Client: The target is a bacterial YopX protein domain-containing protein: MFSIWIEAEEWAEGEWDIYDDNTDVIVMFEDGSKWVASFYTYKNIQTLAEKNRQTGECLHGKYFWGSDMLLVDECSRIRIEEVIEHLIIQGDFELLFDKCDERNLDE

The starting antibody Fv, numbered sequentially along each chain, is: VH: QVQLQESGPGLVKPSQTLSLTCSFSGFSLSSALDRVGWIRQPSGKGLEWLAYIDLFGATRYNPSLKSRLTISKDTSKNQVSLKITSVTAADTAVYFCARFYTTRVEYWGQGTLVTVSS VL: DIQMTQSTSSLSASVGDRVTITCRASQRNEPSVAWYQQKPGKAVKLLIYYLDMLHSGVPSRFSGSGSGTDYTLTISSLQQEDFATYFCQQLGNGTYTFGQGTKLEIK

Predicted structure:
């Protein structure tokens, strides 16, 4: 059992296009562990690659690679939850998400 | 040893454009969760986030200032630049370059003072 | 109105004291809550993120907590080097929003 926090849902109205954007997602489990990755839409990669052809990042848009990123068709809450559930079932979740530091336990 | 060093004009006249540059070292933008950006602090006041940019050139801006802000990267250098147009005395502040990771500001530069005065 | 409020601008305490600094948010967003320490002539330091996670290298006497819109930073046994200004932060309305700070002074 997990819950998720989607950074883009906290942005100003009109700042977020679930079909052409990227967002950080925190996955929170019942044991208190927290894991994070960034979700990019396929369309957003195309948008950024075109910008990079002009500005020069990533060999002028010839590649994309970064750790902690996942590609999706849309950044909706429903789709992000579906992807996370699938990755957990497949046993791939821990390979793709960055685990946060330990909680401060002043026991 | 993460280092972020701000460079700015010190003094800017009202209505002009303020330009700031951050040179950083000791890390590279290799995670989709990393960003470099700017936070400012007017004298004796709180902190105000301005913008950040990631390794892919994706940007986010403080919505209240977005129309006046432009953040960019120099692809040949570990540098990030911020421009603020049409400055007023309200833009007088210490400007910090910072490394952002998800919801937190992990590392801060020492800051550079910019004064807007005629 | 203010999105993050630290109602106490200055607080006096002695070495060895347990100190609590509070922050009230205009809206709930616990996963985005962080705390920072600022000293004159030094870089600002991250202490706590994701509400209650201790950043690497931060002494275990620091802890974060809270529920709803009320958040606290606690220093369990104040040390000489802890006299500084402390800021809370969250993401609200698409913005990293900071409290106005609480200056912790020697009594």
């Amino acid at each position: 059992m997990f819950s998720i926090w989607i950074e883009a849902e906290e942005w100003a109205e009109g700042e977020w296009d679930i079909y052409d954007d990227n967002t950080d997602v925190i996955v929170m489990f019942e044991d208190g562990s927290k894991w994070v990755a960034s979700f990019y839409t396929y369309k957003n990669i195309q948008t950024l690659a075109e910008k990079n052809r002009q500005t020069g990042e990533c060999l002028h848009g010839k590649y994309f690679w970064g750790s902690d990123m996942l590609l999706v068709d849309e950044c909706s809450r429903i789709r992000i939850e579906e992807v996370i559930e699938h990755l957990i079932i497949q046993g791939d979740f821990e390979l793709l998400f960055d685990k946060c530091d330990e909680r401060n336990l002043d026991e | 040893q993460v280092q972020l060093q701000e460079s700015g004009p010190g003094l800017v006249k009202p209505s002009q454009t303020l330009s700031l540059t951050c040179s950083f070292s000791g890390f590279s933008l290799s995670s989709a969760l990393d960003r470099v950006g700017w936070i400012r602090q007017p004298s004796g006041k709180g902190l105000e986030w301005l913008a950040y940019i990631d390794l892919f050139g994706a940007t986010r801006y403080n919505p209240s200032l977005k129309s006046r802000l432009t953040i960019s990267k120099d692809t040949s250098k570990n540098q990030v630049s911020l421009k603020i147009t049409s400055v007023t005395a309200a833009d007088t502040a210490v400007y910090f370059c910072a490394r952002f990771y998800t919801t937190r500001v992990e590392y801060w530069g020492q800051g550079t003072l910019v004064t807007v005065s005629s | 109105d203010i999105q993050m409020t630290q109602s106490t601008s200055s607080l006096s305490a002695s070495v060895g004291d347990r100190v609590t600094i509070t922050c009230r948010a205009s809206q709930r967003n616990e996963p985005s809550v962080a705390w920072y320490q600022q000293k004159p002539g030094k870089a600002v330091k991250l202490l706590i993120y994701y509400l209650d996670m201790l950043h690497s290298g931060v002494p275990s006497r620091f802890s974060g907590s809270g529920s709803g819109t009320d958040y606290t930073l606690t220093i369990s046994s104040l040390q000489q080097e802890d006299f500084a200004t402390y800021f809370c932060q969250q993401l609200g309305n698409g913005t990293y929003t900071f409290g106005q700070g609480t200056k912790l002074e020697i009594k």

Consultant: The structures and binding effects, however plausible, are predictions rather than measurements.

Client: The first step is T102L in the heavy chain (HC), where the threonine rests against target Val36. Does it loosen the binder's hold?

Consultant: Yes, the predicted hold is reduced, so the start remains the parent, the design we build on. Leucine reaches target Asp24, Ile26 and Val36, but the light chain (LC) loses contacts, including a salt bridge to target Lys34. The extra bulk may displace that chain.

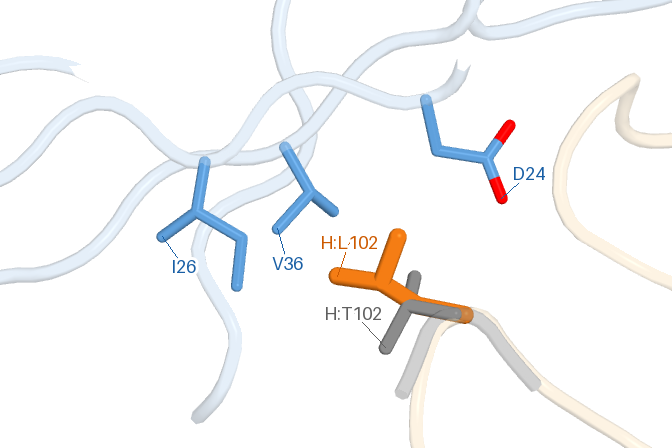
HC T102L, with the old side chain gray, the new one orange, and target Asp24, Ile26 and Val36 blue. These views use one predicted model apiece and draw its polar contacts as dashes; the discussion ignores those that don't recur across predictions.

Client: HC Thr103 and LC Ser32 both touch target Trp5. Where does HC T103V with LC S32W land relative to the parent?

Consultant: Above it in the predictions, making this the new parent. Both residues still touch target Trp5, and LC Trp32 also reaches target Ile26, Met28 and Lys34. More nonpolar surface probably suits this patch, though this step cannot separate the substitutions.

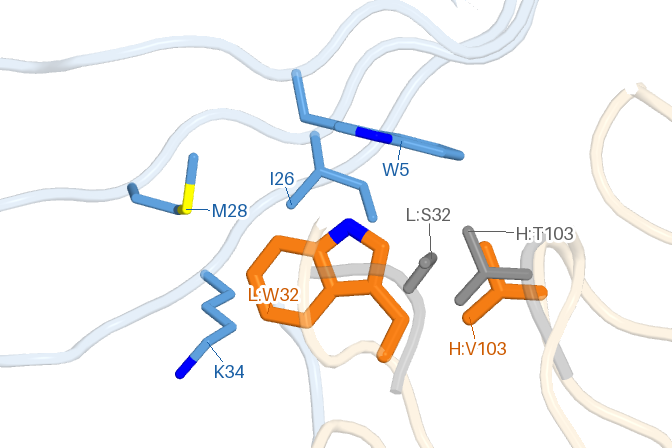
HC T103V and LC S32W beside target Trp5, Ile26, Met28 and Lys34.

Client: Does HC V103I, enlarging the valine against target Trp5, strengthen binding?

Consultant: No, predicted binding stays about the same, and valine stays. Isoleucine adds contact with target Ile26, while HC Thr102 trades packing against target Val36 for a hydrogen bond to target Asp24, perhaps an even exchange overall.

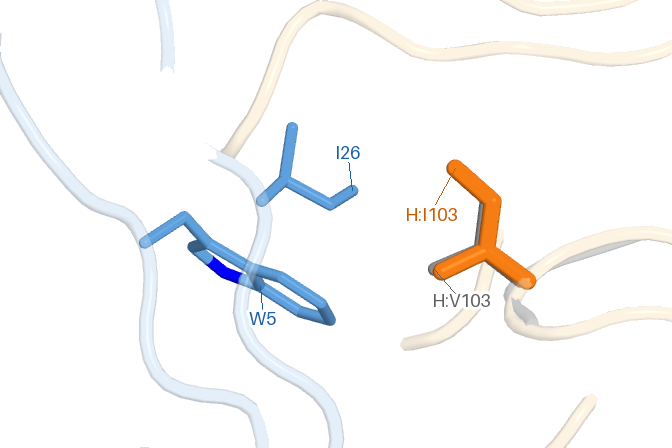
HC V103I beside target Trp5 and Ile26.

Client: HC Leu33 lies against target Val36, Ala37, Ser38 and Asp68, and HC Arg35 forms a salt bridge with target Asp24. What are HC L33F and R35F together likely to do to binding?

Consultant: They are predicted to diminish it greatly, so both are dropped. No reliable bound arrangement emerges, leaving the new contacts unknown. The rings may crowd the site, and phenylalanine cannot replace the charge pair, but neither substitution can be blamed alone.

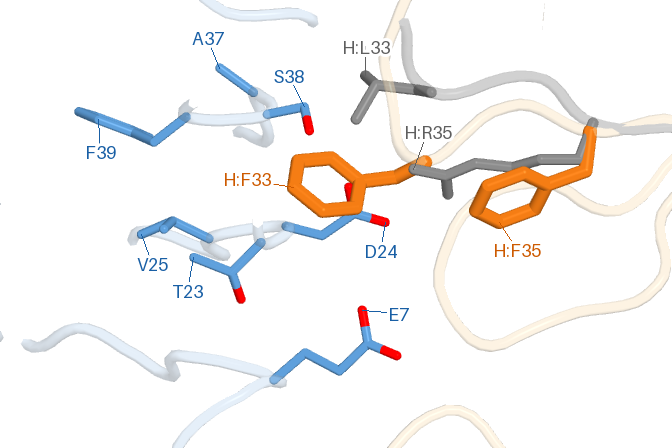
HC L33F and R35F laid onto the parent's pose, near target Asp24, Ala37 and Ser38.

Client: LC Met53 touches target Arg103. Can the LC M53S variant out-bind the parent?

Consultant: No, it is predicted to tie, and methionine remains. Serine only grazes target Asp101, suggesting that the methionine's contact with this target loop contributes little.

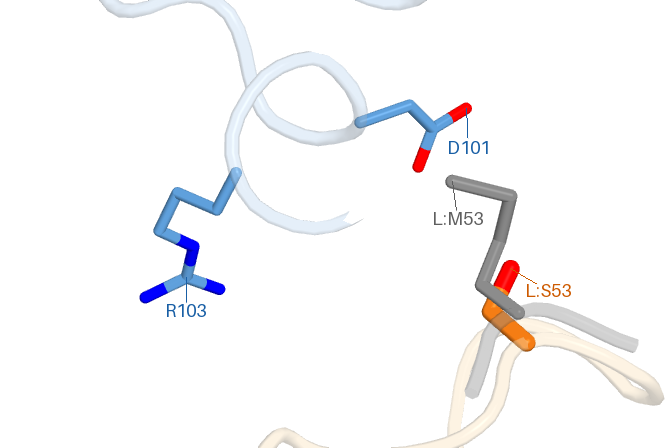
LC M53S near target Asp101 and Arg103.

Client: HC Arg35 pairs with target Asp24, and LC Glu30 leans on target Trp5. Is complex formation favoured or disfavoured by HC R35L with LC E30V?

Consultant: Strongly disfavoured, as modelled, so the parent stands. Neither new residue keeps a stable contact with the target. Losing the salt bridge is a plausible cause, since both variants lacking HC Arg35 fare badly, although each carries a second substitution.

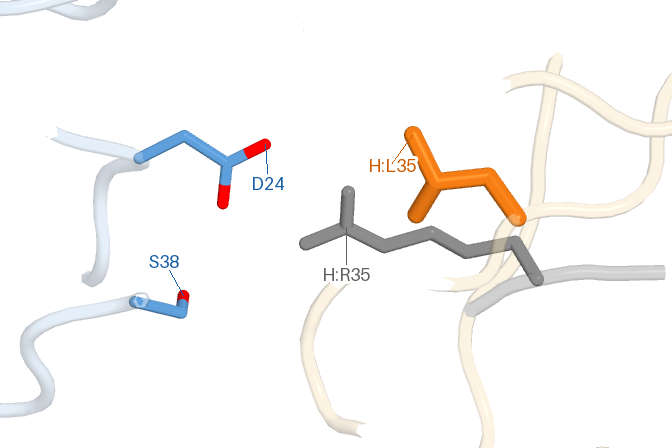
HC R35L near target Asp24 and Ser38.

Client: HC Phe56 sits against target Tyr40, Phe64, Trp65 and Met69, and its backbone hydrogen-bonds to target Asn52. Does HC F56L reduce the hold?

Consultant: No, the predicted hold becomes firmer, and this becomes the parent. Leucine keeps target Tyr40, Phe64 and Met69, gives up Trp65 and Asn52, and gains Leu48. A smaller nonpolar side chain may fit this pocket more comfortably. HC Lys73 also forms a salt bridge with target Glu57, which could contribute.

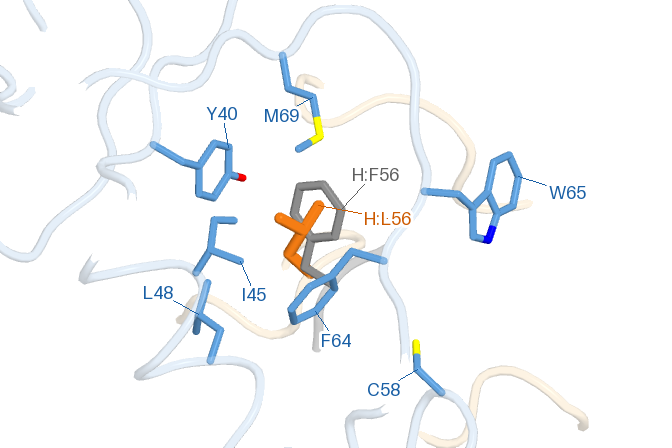
HC F56L among target Tyr40, Leu48, Phe64, Trp65 and Met69.

Client: HC Tyr101 hydrogen-bonds to target Asp98 and touches target Arg103. Where does HC Y101R land against the parent?

Consultant: Above it in predicted binding, so arginine is carried forward. It makes a salt bridge with target Asp98, while HC Leu33 and HC Thr102 gain contacts with target Asp24. A positive charge probably suits these acidic surroundings.

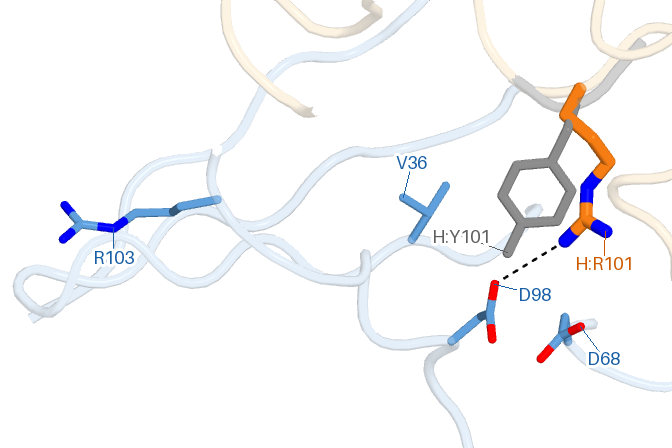
HC Y101R with target Val36, Asp68, Asp98 and Arg103.

Client: LC Trp32 spans target Trp5, Ile26, Met28 and Lys34. Does reverting it with LC W32S strengthen binding?

Consultant: No, computed binding is about the same, and the parent keeps tryptophan. Serine touches only target Trp5, though new contacts, including a salt bridge from HC Arg101 to target Asp68, may compensate. The large ring looks dispensable here, hinting that HC T103V mattered in the earlier pair.

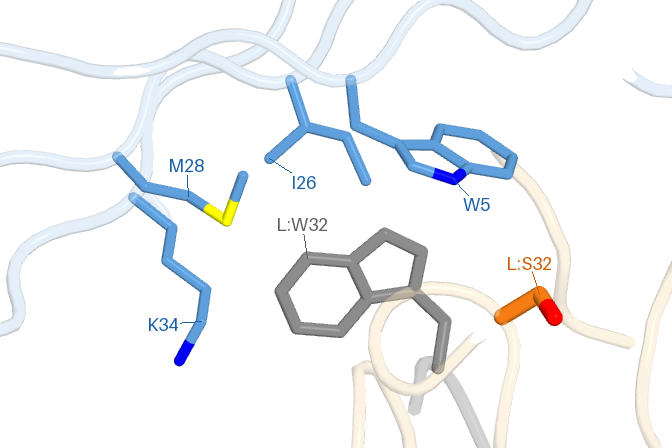
LC W32S beside target Trp5, Ile26, Met28 and Lys34.

Client: What is LC W32S likely to do when joined by LC E30D? Both old residues contact target Trp5.

Consultant: Likely nothing, by prediction, so neither is adopted. Serine still touches target Trp5, but the shorter aspartate finds no lasting contact. LC Asn29 and LC Pro31 now engage that tryptophan, so the loop seems able to share out the work.

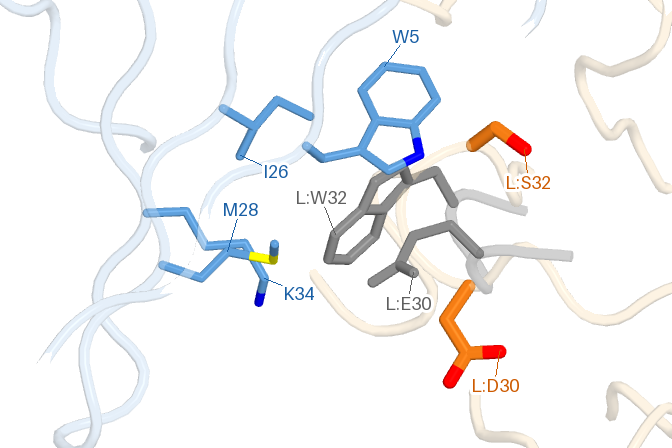
LC E30D and W32S with target Trp5, Ile26, Met28 and Lys34.

Client: LC Asn93 shares a backbone hydrogen bond with target Glu10. Can LC N93D, together with LC E30D beside target Trp5, out-bind the parent?

Consultant: No, the modelled result is a tie, leaving the parent unchanged. LC Asp30 touches and hydrogen-bonds to target Trp5 but sits near the like charge of target Glu10. LC Asp93 only brushes target Glu10 and Ala12, and HC Arg60 loses its links to target Asp21 and Asn22. The contacts do not explain why these losses cost so little.

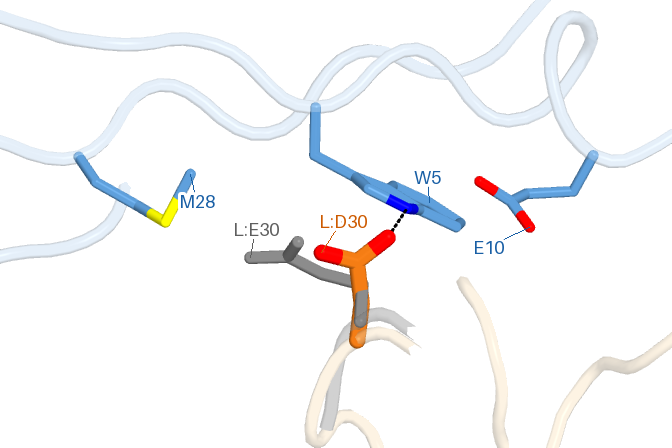
LC E30D near target Trp5, Glu10 and Met28.

Client: HC Leu55 skims target Trp65 and Gly66, while HC Ala58 touches target Leu48. Do HC L55I and A58S favour or disfavour complex formation?

Consultant: Neither; predicted formation is unaffected, and the parent stays. Isoleucine remains just as peripheral, while serine keeps target Leu48 and hydrogen-bonds to target Asn22. That bond may merely replace one made with water.

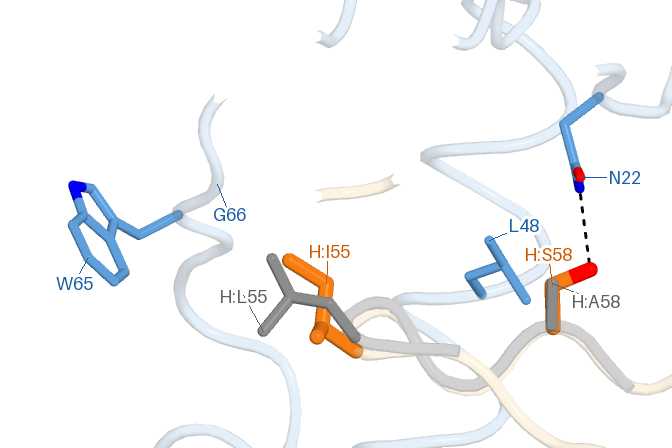
HC L55I and A58S with target Asn22, Leu48, Trp65 and Gly66.

Client: LC Leu91 contacts target Trp5, Glu7, Glu10 and Trp11. Does LC L91Q weaken the hold?

Consultant: No, the expected hold is unaffected, and leucine is retained. Glutamine concentrates on target Glu7, touching it and adding a hydrogen bond that may offset the lost packing.

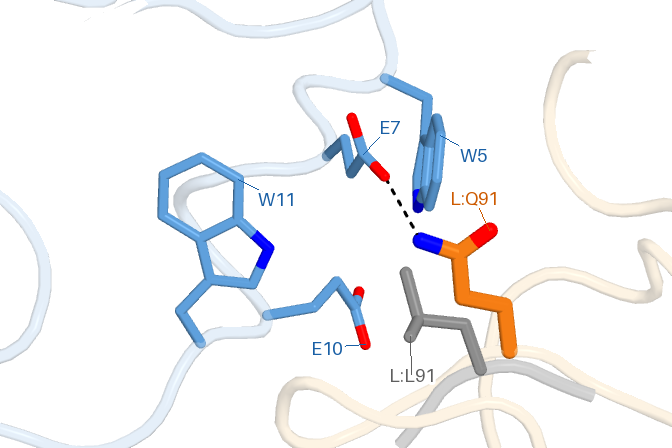
LC L91Q among target Trp5, Glu7, Glu10 and Trp11.

Client: HC Thr102 now hydrogen-bonds to target Asp24 and nestles against it and target Ile26 and Val36. Where does HC T102G land?

Consultant: Below the parent in the predictions, so threonine stays. Glycine scarcely reaches target Asp24, and HC Leu33 and HC Arg60 also lose contacts. Since leucine fell short too, this site seems to prefer a small side chain that can both pack and hydrogen-bond.

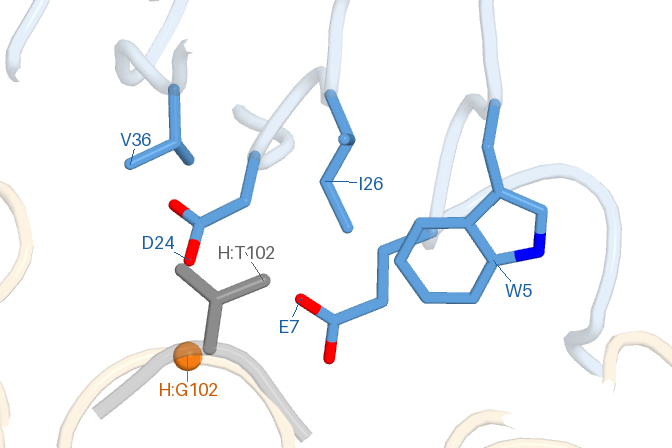
HC T102G near target Asp24, Ile26 and Val36.

Client: LC Gly94 makes a backbone hydrogen bond with target Glu10. Does LC G94M strengthen binding?

Consultant: No, modelled binding hardly changes, and glycine remains. Methionine preserves the bond and adds contact with target Trp11 and Glu15. Restraining its flexible side chain may cost as much as that packing returns.

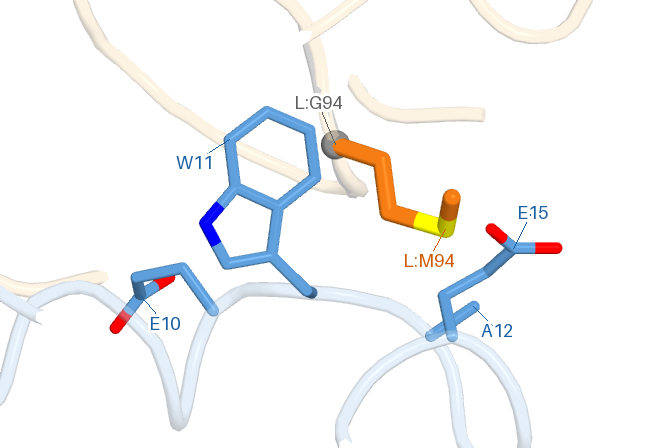
LC G94M beside target Glu10, Trp11, Ala12 and Glu15.

Client: LC Tyr50 rests on target Ile26, Val36 and Cys100. What is LC Y50L likely to do to binding?

Consultant: Nothing appreciable is predicted, so tyrosine stays. Leucine touches target Ile26 and Lys34, LC Tyr49 takes over contact with target Cys100, and LC Asp52 forms a salt bridge with target Lys34. These neighbours probably make up the difference.

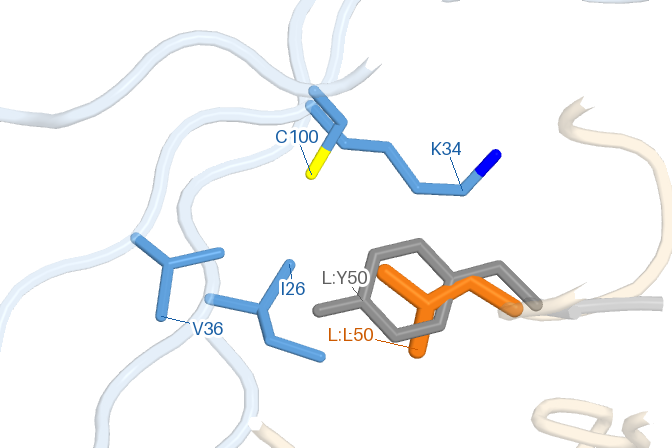
LC Y50L with target Ile26, Lys34, Val36 and Cys100.

Client: Which design ranks best overall?

Consultant: The one combining HC F56L, Y101R and T103V with LC S32W, which is predicted to bind far better than the start and has a confidently modelled interface. Its sequence is: VH: QVQLQESGPGLVKPSQTLSLTCSFSGFSLSSALDRVGWIRQPSGKGLEWLAYIDLLGATRYNPSLKSRLTISKDTSKNQVSLKITSVTAADTAVYFCARFRTVRVEYWGQGTLVTVSS VL: DIQMTQSTSSLSASVGDRVTITCRASQRNEPWVAWYQQKPGKAVKLLIYYLDMLHSGVPSRFSGSGSGTDYTLTISSLQQEDFATYFCQQLGNGTYTFGQGTKLEIK

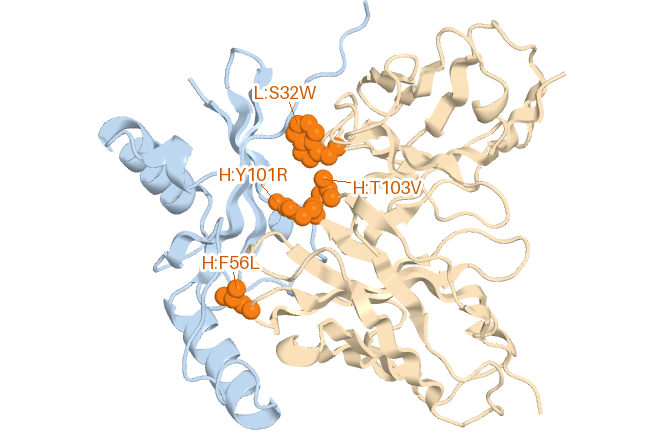
The whole final complex, with the target pale blue, the binder pale orange and the side chains that differ from the start as orange spheres.

Client: What does this target want from a binder?

Consultant: The predictions favour heavy-chain loops that meet its acidic residues with positive charge: HC Arg101 at target Asp98 and, less directly shown, HC Arg35 at target Asp24. They favour moderately sized nonpolar side chains on its hydrophobic patches, with leucine at HC 56 against target Tyr40, Phe64 and Met69, and probably valine or isoleucine at HC 103 against target Trp5. HC 102 does best with threonine, which suits both target Asp24 and the nonpolar residues beside it.

They argue against leucine or glycine at HC 102, and strongly against the paired substitutions that make HC Arg35 hydrophobic, one of which also enlarges HC Leu33. The light chain looks more tolerant at positions 32, 50, 53, 91, 93 and 94, where adding or removing contacts does little to predicted binding.